# Reshaping a minibinder against a YmaF family protein

A tryptophan on a β-strand, with an arginine nearby and loops rich in small nonpolar residues around it, marked the binding site on the target, a YmaF family protein from Bacillota.

Target sequence: MPENAEEPGPALKQAEELYRIHVHAQTGATSVAAGHVHMHPGVSGAAQGRGASHYHRLWGATTYNDGHFHTYNGQTGPAELLGDGYHTHYFRFDTSYNEGHDHVLAGFVEPVREMPG

Starting binder, 67 residues: RFEEVLEEGRRLVREYEGFEFVIREVDPRLVDPTRDVIITEDEDYTQIVVVVPEGDRLYVFIFLLPR

Predicted structure:
Amino acid sequence: MPENAEEPGPALKQAEELYRIHVHAQTGATSVAAGHVHMHPGVSGAAQGRGASHYHRLWGATTYNDGHFHTYNGQTGPAELLGDGYHTHYFRFDTSYNEGHDHVLAGFVEPVREMPG
Amino acid sequence: RFEEVLEEGRRLVREYEGFEFVIREVDPRLVDPTRDVIITEDEDYTQIVVVVPEGDRLYVFIFLLPR
Repeated sequence: MPENAEEPGPALKQAEELYRIHVHAQTGATSVAAGHVHMHPGVSGAAQGRGASHYHRLWGATTYNDGHFHTYNGQTGPAELLGDGYHTHYFRFDTSYNEGHDHVLAGFVEPVREMPG
Repeated sequence: RFEEVLEEGRRLVREYEGFEFVIREVDPRLVDPTRDVIITEDEDYTQIVVVVPEGDRLYVFIFLLPR
């Protein structure tokens, strides 16, 4: 364990300071379909639109599970303010149809501070 | 391998404008670690997901590179 557990380590502080474009990371599990789920870690595209109405594309591939993966390509809703300058975005859309099924991605992206595009 | 991928990500962030990467833990019961690199692209970016075991945990590195 770090000897100073009250402060974030240097790597964590460095990561927060290294955000250079306005994107959001996200991950989670899809809805259940065909008896399984996938995780869908990814990073959004850059902000589109202006101010509180801006949004992001969410695109990429799920991880493999059950011998396959799906792709996804959708958009978030507008910025939802969280206080202290942070905001998030809701999303809900389907993956590609593969292996006789698709899944739903739904949730919120990780919050980001003060960077309307 | 974890440290190697981490150091490569840090190097690329220093060398390229607009390059980003993040690290997230994933559930090893839901993710096949033997299929460990997935590349997707759109008009503006390449996104690379690299699955990396570390001890009993499983992580993904997500690289976002401008095209």

The binder initially met that tryptophan, Trp59, with Thr40, Asp42, Tyr45 and Gln47. Its fourth strand lay against target Pro41, Gly42 and Val43, while one of its loops reached target Met39 and Tyr64. All structures and binding effects described here were computed, and none was measured.

## L6V+L30P

Binder Leu6, in the first helix, had no lasting contact with the target, whereas Leu30, in a loop, rested on target Val37 and Met39. Versus the starting sequence, L6V+L30P was predicted to bind better, and it became the parent sequence.

Pro30 touched target Ala29 and Met39, and Val6 stayed out of contact. Binder Pro33 gained target Thr63, while binder Asp32 stopped packing against target Tyr64. Proline may have stiffened the loop while keeping it nonpolar, although neither replacement was tested alone.

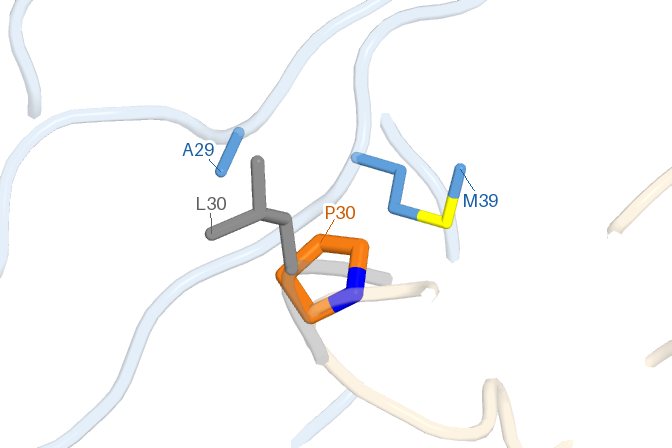
L30P is shown with the old binder laid onto the new pose, the old side chain gray, the new one orange, and target Ala29 and Met39 blue. Here and below, any dashes link polar atoms that lie close in one sampled model; a bond that most other predictions lack is treated as absent in the text.

## P30D

Aspartate replaced binder Pro30, which had lain against target Ala29 and Met39. With P30D, the binder was expected to bind the target far less avidly.

No reliable binding arrangement emerged. A carboxylate is costly to strip of water, and this nonpolar patch probably offered nothing in return.

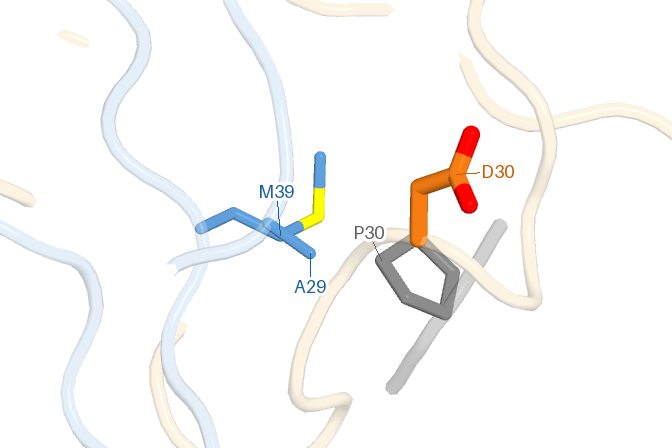
P30D is shown on the earlier design's pose, beside target Ala29 and Met39.

## P30L+L58V

Binder Pro30, next to target Ala29 and Met39, reverted to leucine, and binder Leu58, which touched Met39 from the fourth strand, was shortened. All told, the variant bound more weakly in the prediction.

Leu30 met target Val37 and Met39, but Val58 had no steady partner. The binder shifted, gaining contacts with target Thr63, Tyr64 and Glu110 while its first strand lost contacts with target Val23, Ala25 and Val43. Either a looser loop or poorer coverage of Met39 could have been responsible.

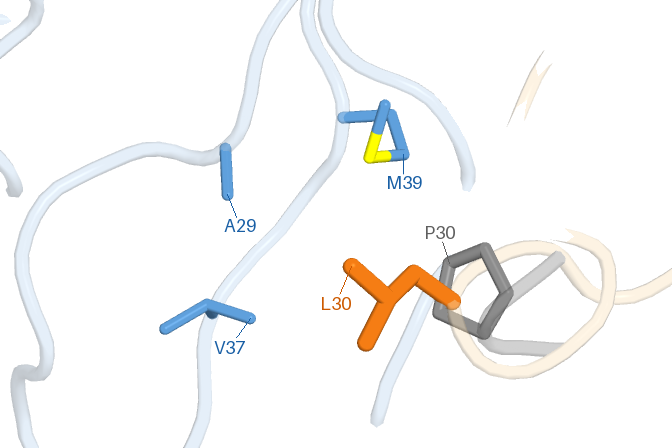
P30L is shown near target Ala29, Val37 and Met39, with the old binder laid onto the new pose.

## D36P+D42P

Binder Asp36, in the second strand, had no stable target contact; Asp42, in a loop, formed a salt bridge with target Arg57 and leaned on Trp59. Had both prolines been adopted, the target would have been held far more weakly, according to the prediction.

The complex could not be modelled with confidence. Proline lacks both a charge and a backbone NH, so a lost salt bridge and a disrupted strand were both plausible causes.

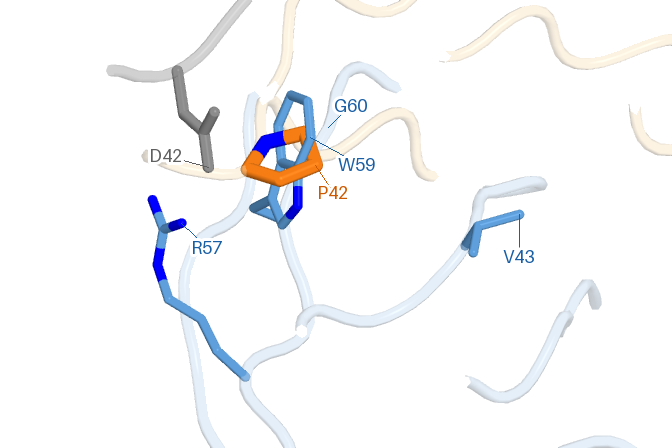
D42P is shown on the earlier design's pose, with target Val43, Arg57, Trp59 and Gly60.

## F21L+I23V+L58A

Three binder side chains were trimmed. On the first strand, Phe21 had covered target Val23, Ala25 and Val43, and Ile23 had covered target Ala25, Gln26 and Thr27; Leu58 had touched target Met39. For this variant, the predicted affinity declined sharply.

The binder's placement became uncertain. Together, the smaller side chains probably left too little nonpolar surface in contact.

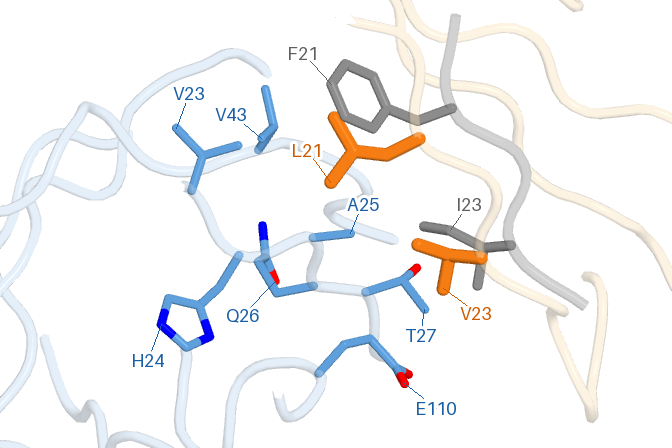
I23V and F21L are shown near target Val23, Ala25, Gln26, Thr27 and Val43.

## F21H+E41S

Histidine replaced binder Phe21, over target Val23, Ala25 and Val43, and serine replaced binder Glu41, a second-strand residue that only grazed target Trp59. Versus the parent sequence, the pair was computed to bind worse.

His21 kept target Ala25 and Val43 but lost Val23, while Ser41 still brushed Trp59. A smaller, more polar ring may have suited the patch less well, though the serine could also have contributed.

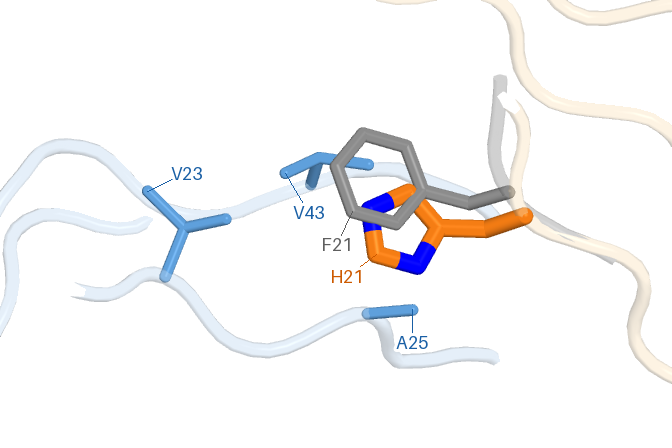
F21H is shown with target Val23, Ala25 and Val43.

## V60Y

Binder Val60, on the fourth strand, had touched target Pro41. With tyrosine there, the binder was expected to bind the target more avidly, and V60Y joined the parent sequence.

Tyr60 retained Pro41 and also reached target Thr27, while binder Leu64 gained contact with target Trp59. Aromatic rings often pack well against proline, and the longer side chain likely filled space beyond valine's reach.

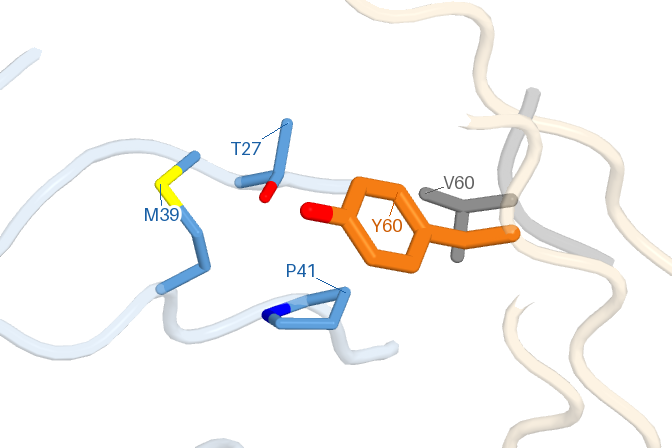
V60Y is shown with target Thr27, Met39 and Pro41.

## E41L

Leucine replaced binder Glu41, which had made only glancing contact with target Trp59. All told, the E41L variant was predicted to bind far more weakly.

No dependable complex was obtained. The glutamate's marginal contact did not explain so large a loss.

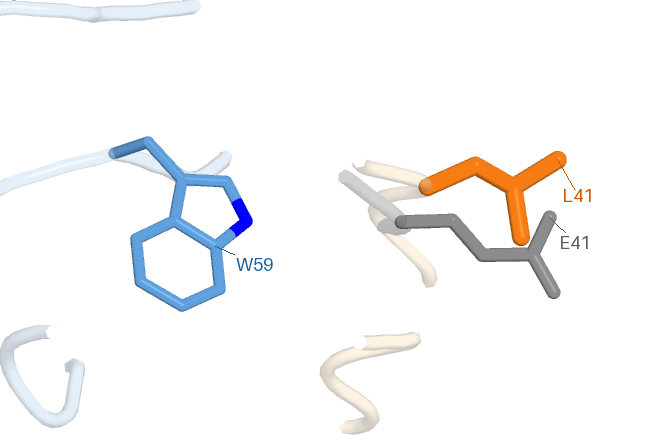
E41L is shown beside target Trp59.

## E41Y+Q47Y

Tyrosines replaced binder Glu41, at the fringe of target Trp59, and binder Gln47, on the third strand. Gln47 had packed against target Gly42 and Trp59 and hydrogen-bonded to the backbone of target Val43 and Trp59. Had the pair been adopted, the modelled hold on the target would have been much weaker.

The variant found no convincing position. Tyrosine probably could not reproduce the glutamine's hydrogen bonds, but position 41 had already proved sensitive by itself.

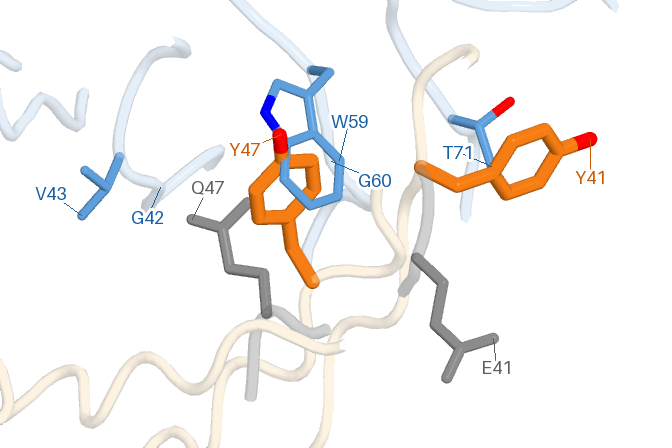
Q47Y and E41Y are shown on the earlier design's pose, near target Gly42, Val43, Trp59 and Gly60.

## R35N+D42L+I62N

In the binder's loops, Arg35 had rested on target Tyr64 and Asp42 on target Trp59; on its fourth strand, Ile62 had covered target Gly42 and Val43. For this variant, the computed affinity fell steeply.

Its contacts could not be assigned reliably. Placing a polar amide against a nonpolar surface at position 62 may have been costly, as may removing the acid at position 42, but the effects were inseparable.

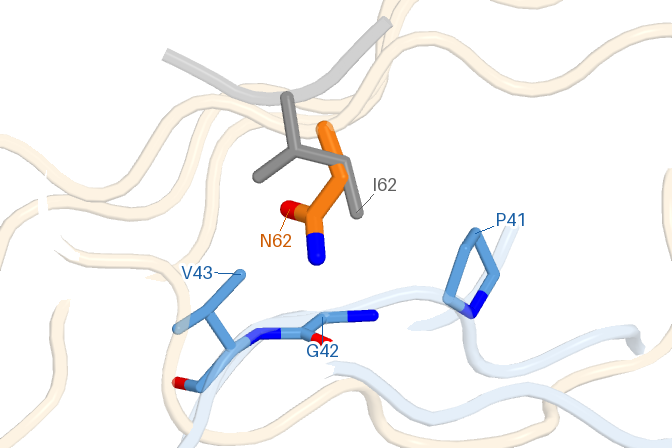
I62N is shown on the earlier design's pose, with target Pro41, Gly42 and Val43.

## D42E

Binder Asp42, which lay against target Trp59, was lengthened by one methylene group. Versus the parent sequence, D42E was predicted to bind far worse.

No trustworthy arrangement remained. Since the charge was preserved, aspartate's shorter reach or its influence on loop shape probably mattered.

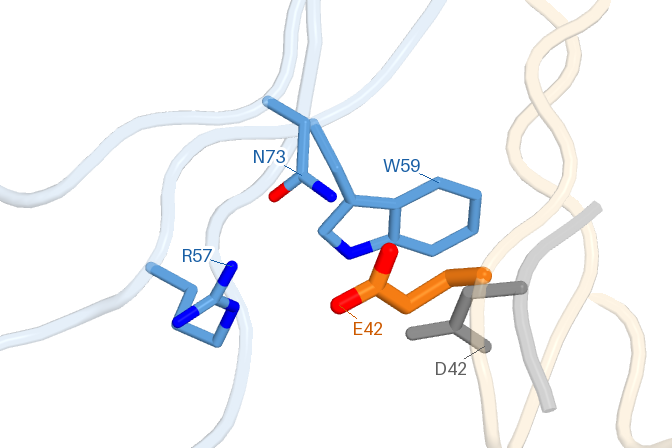
D42E is shown on the earlier design's pose, with target Arg57, Trp59 and Asn73.

## F21L

Binder Phe21, now touching target Val23 and Val43, was replaced on its own. With F21L, the binder was expected to bind less avidly.

Leu21 kept only Val43, which binder Leu64 now touched too. Like histidine, leucine lost target Val23, suggesting that the position needed phenylalanine's reach and that nonpolar character alone was insufficient.

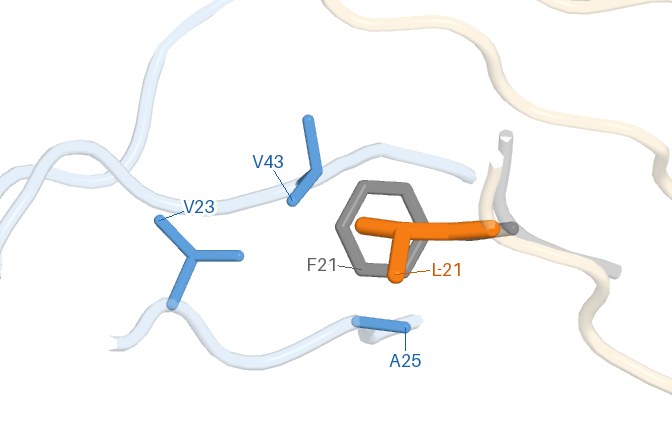
F21L is shown with target Val23, Ala25 and Val43.

## I62Y

Tyrosine replaced binder Ile62, over target Gly42 and Val43. All told, the I62Y variant bound far more weakly in the prediction.

Tyr62 kept both contacts, added target Pro41 and hydrogen-bonded to the backbone of target Gln26. However, binder Ile23 lost target Gln26 and Thr27, and binder Pro33 lost target Thr63. The bulky ring apparently made its local gains at the expense of the wider fit.

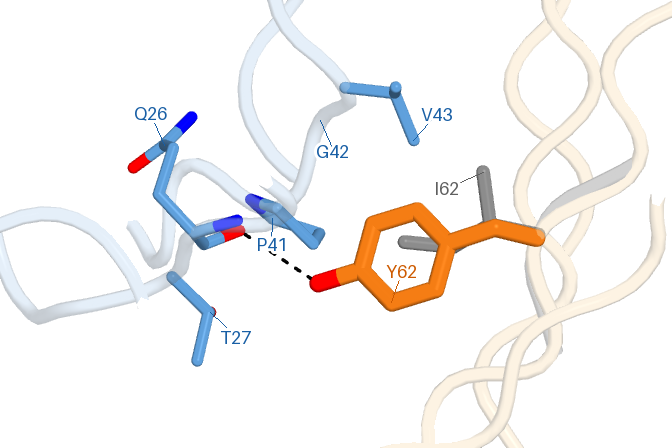
I62Y is shown near target Gln26, Thr27, Pro41, Gly42 and Val43, with the old binder laid onto the new pose.

## V49E

Binder Val49, on the third strand, had sat against target Pro41. Had V49E been adopted, the predicted grip on the target would have been far weaker.

The binder could not be placed with any certainty. Glutamate likely put an unpaired charge against the proline ring, and it also favors strands less than valine does.

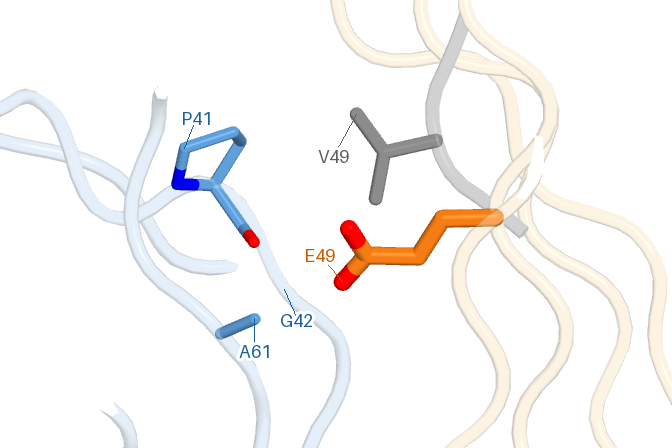
V49E is shown with target Pro41, Gly42 and Ala61.

## P33Q+R35D+Y45F

Binder loop residues Pro33 and Arg35 had touched target Thr63 and Tyr64, respectively, and binder Tyr45, on the third strand, had touched target Trp59. For this variant, the predicted affinity improved, and all three replacements entered the parent sequence.

Gln33 stayed against Thr63 and hydrogen-bonded to both it and target Asn65. Asp35 made no lasting contact, and Phe45 kept Trp59, which binder Leu64 lost. The new hydrogen bonds offered a plausible explanation, although no variant isolated their contribution.

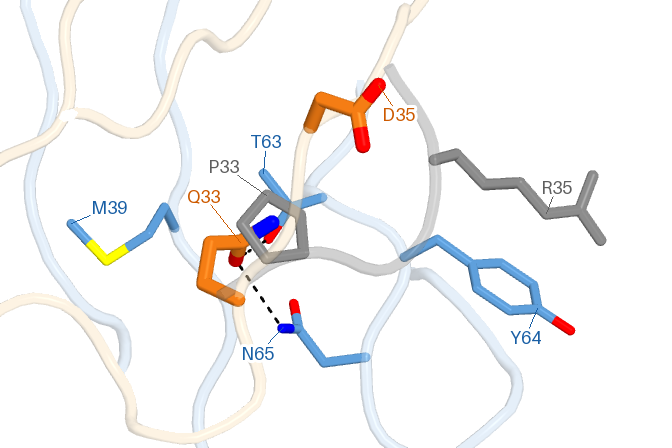
P33Q and R35D are shown with target Met39, Thr63, Tyr64 and Asn65.

## E41L

In the updated parent sequence, leucine again replaced binder Glu41, which still only skimmed target Trp59. Versus that parent, E41L was computed to bind far worse.

Again the complex was too uncertain to interpret. The contacts gave no explanation, though the glutamate may have supported the binder's own structure.

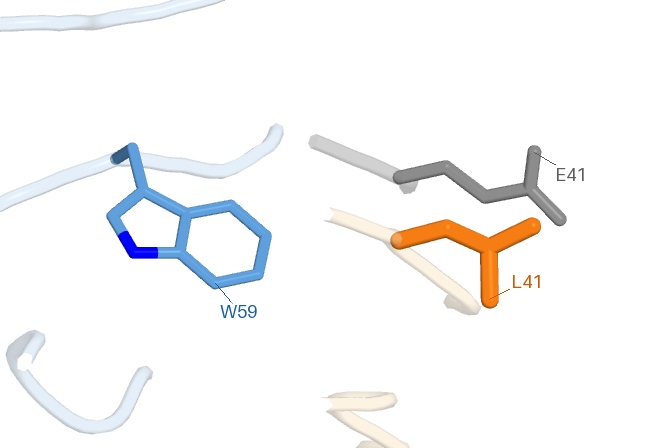
E41L is shown next to target Trp59.

## The resulting design and the target's preferences

The best design carried L6V+L30P+P33Q+R35D+Y45F+V60Y and was predicted to bind far better than the starting binder, with a confidently modelled interface.

Final sequence: RFEEVVEEGRRLVREYEGFEFVIREVDPRPVDQTDDVIITEDEDFTQIVVVVPEGDRLYYFIFLLPR

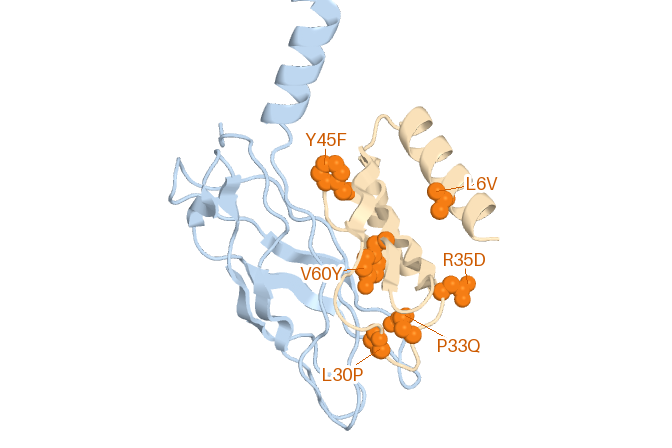
The whole final complex is shown with the target pale blue, the binder pale orange, and side chains that differ from the start as orange spheres.

The predictions favored a largely nonpolar binder sheet with carefully sized side chains. Binder Phe21 spanned target Val23 and Val43, and binder Ile23 lay along target Ala25 to Thr27. Binder Val49 and the aromatic Tyr60 met target Pro41, binder Leu58 reached target Met39, and binder Ile62 fitted over target Gly42 and Val43.

Around target Trp59, they favored precise polar groups beside the binder's Phe45 ring: Gln47 to hydrogen-bond with the target backbone, and the short Asp42 to pair with target Arg57. In the binder's loop, the preferred combination included a nonpolar Pro30 against target Val37 and Met39, and a hydrogen-bonding Gln33 at target Thr63 and Asn65.

The predictions disfavored acids at binder positions 30 and 49, smaller side chains at 21, tyrosine at 62, glutamate at 42 and leucine at 41. Shortening residues 23 or 58, replacing Gln47 and putting proline in the second strand also fared poorly, though these were tried only alongside other replacements.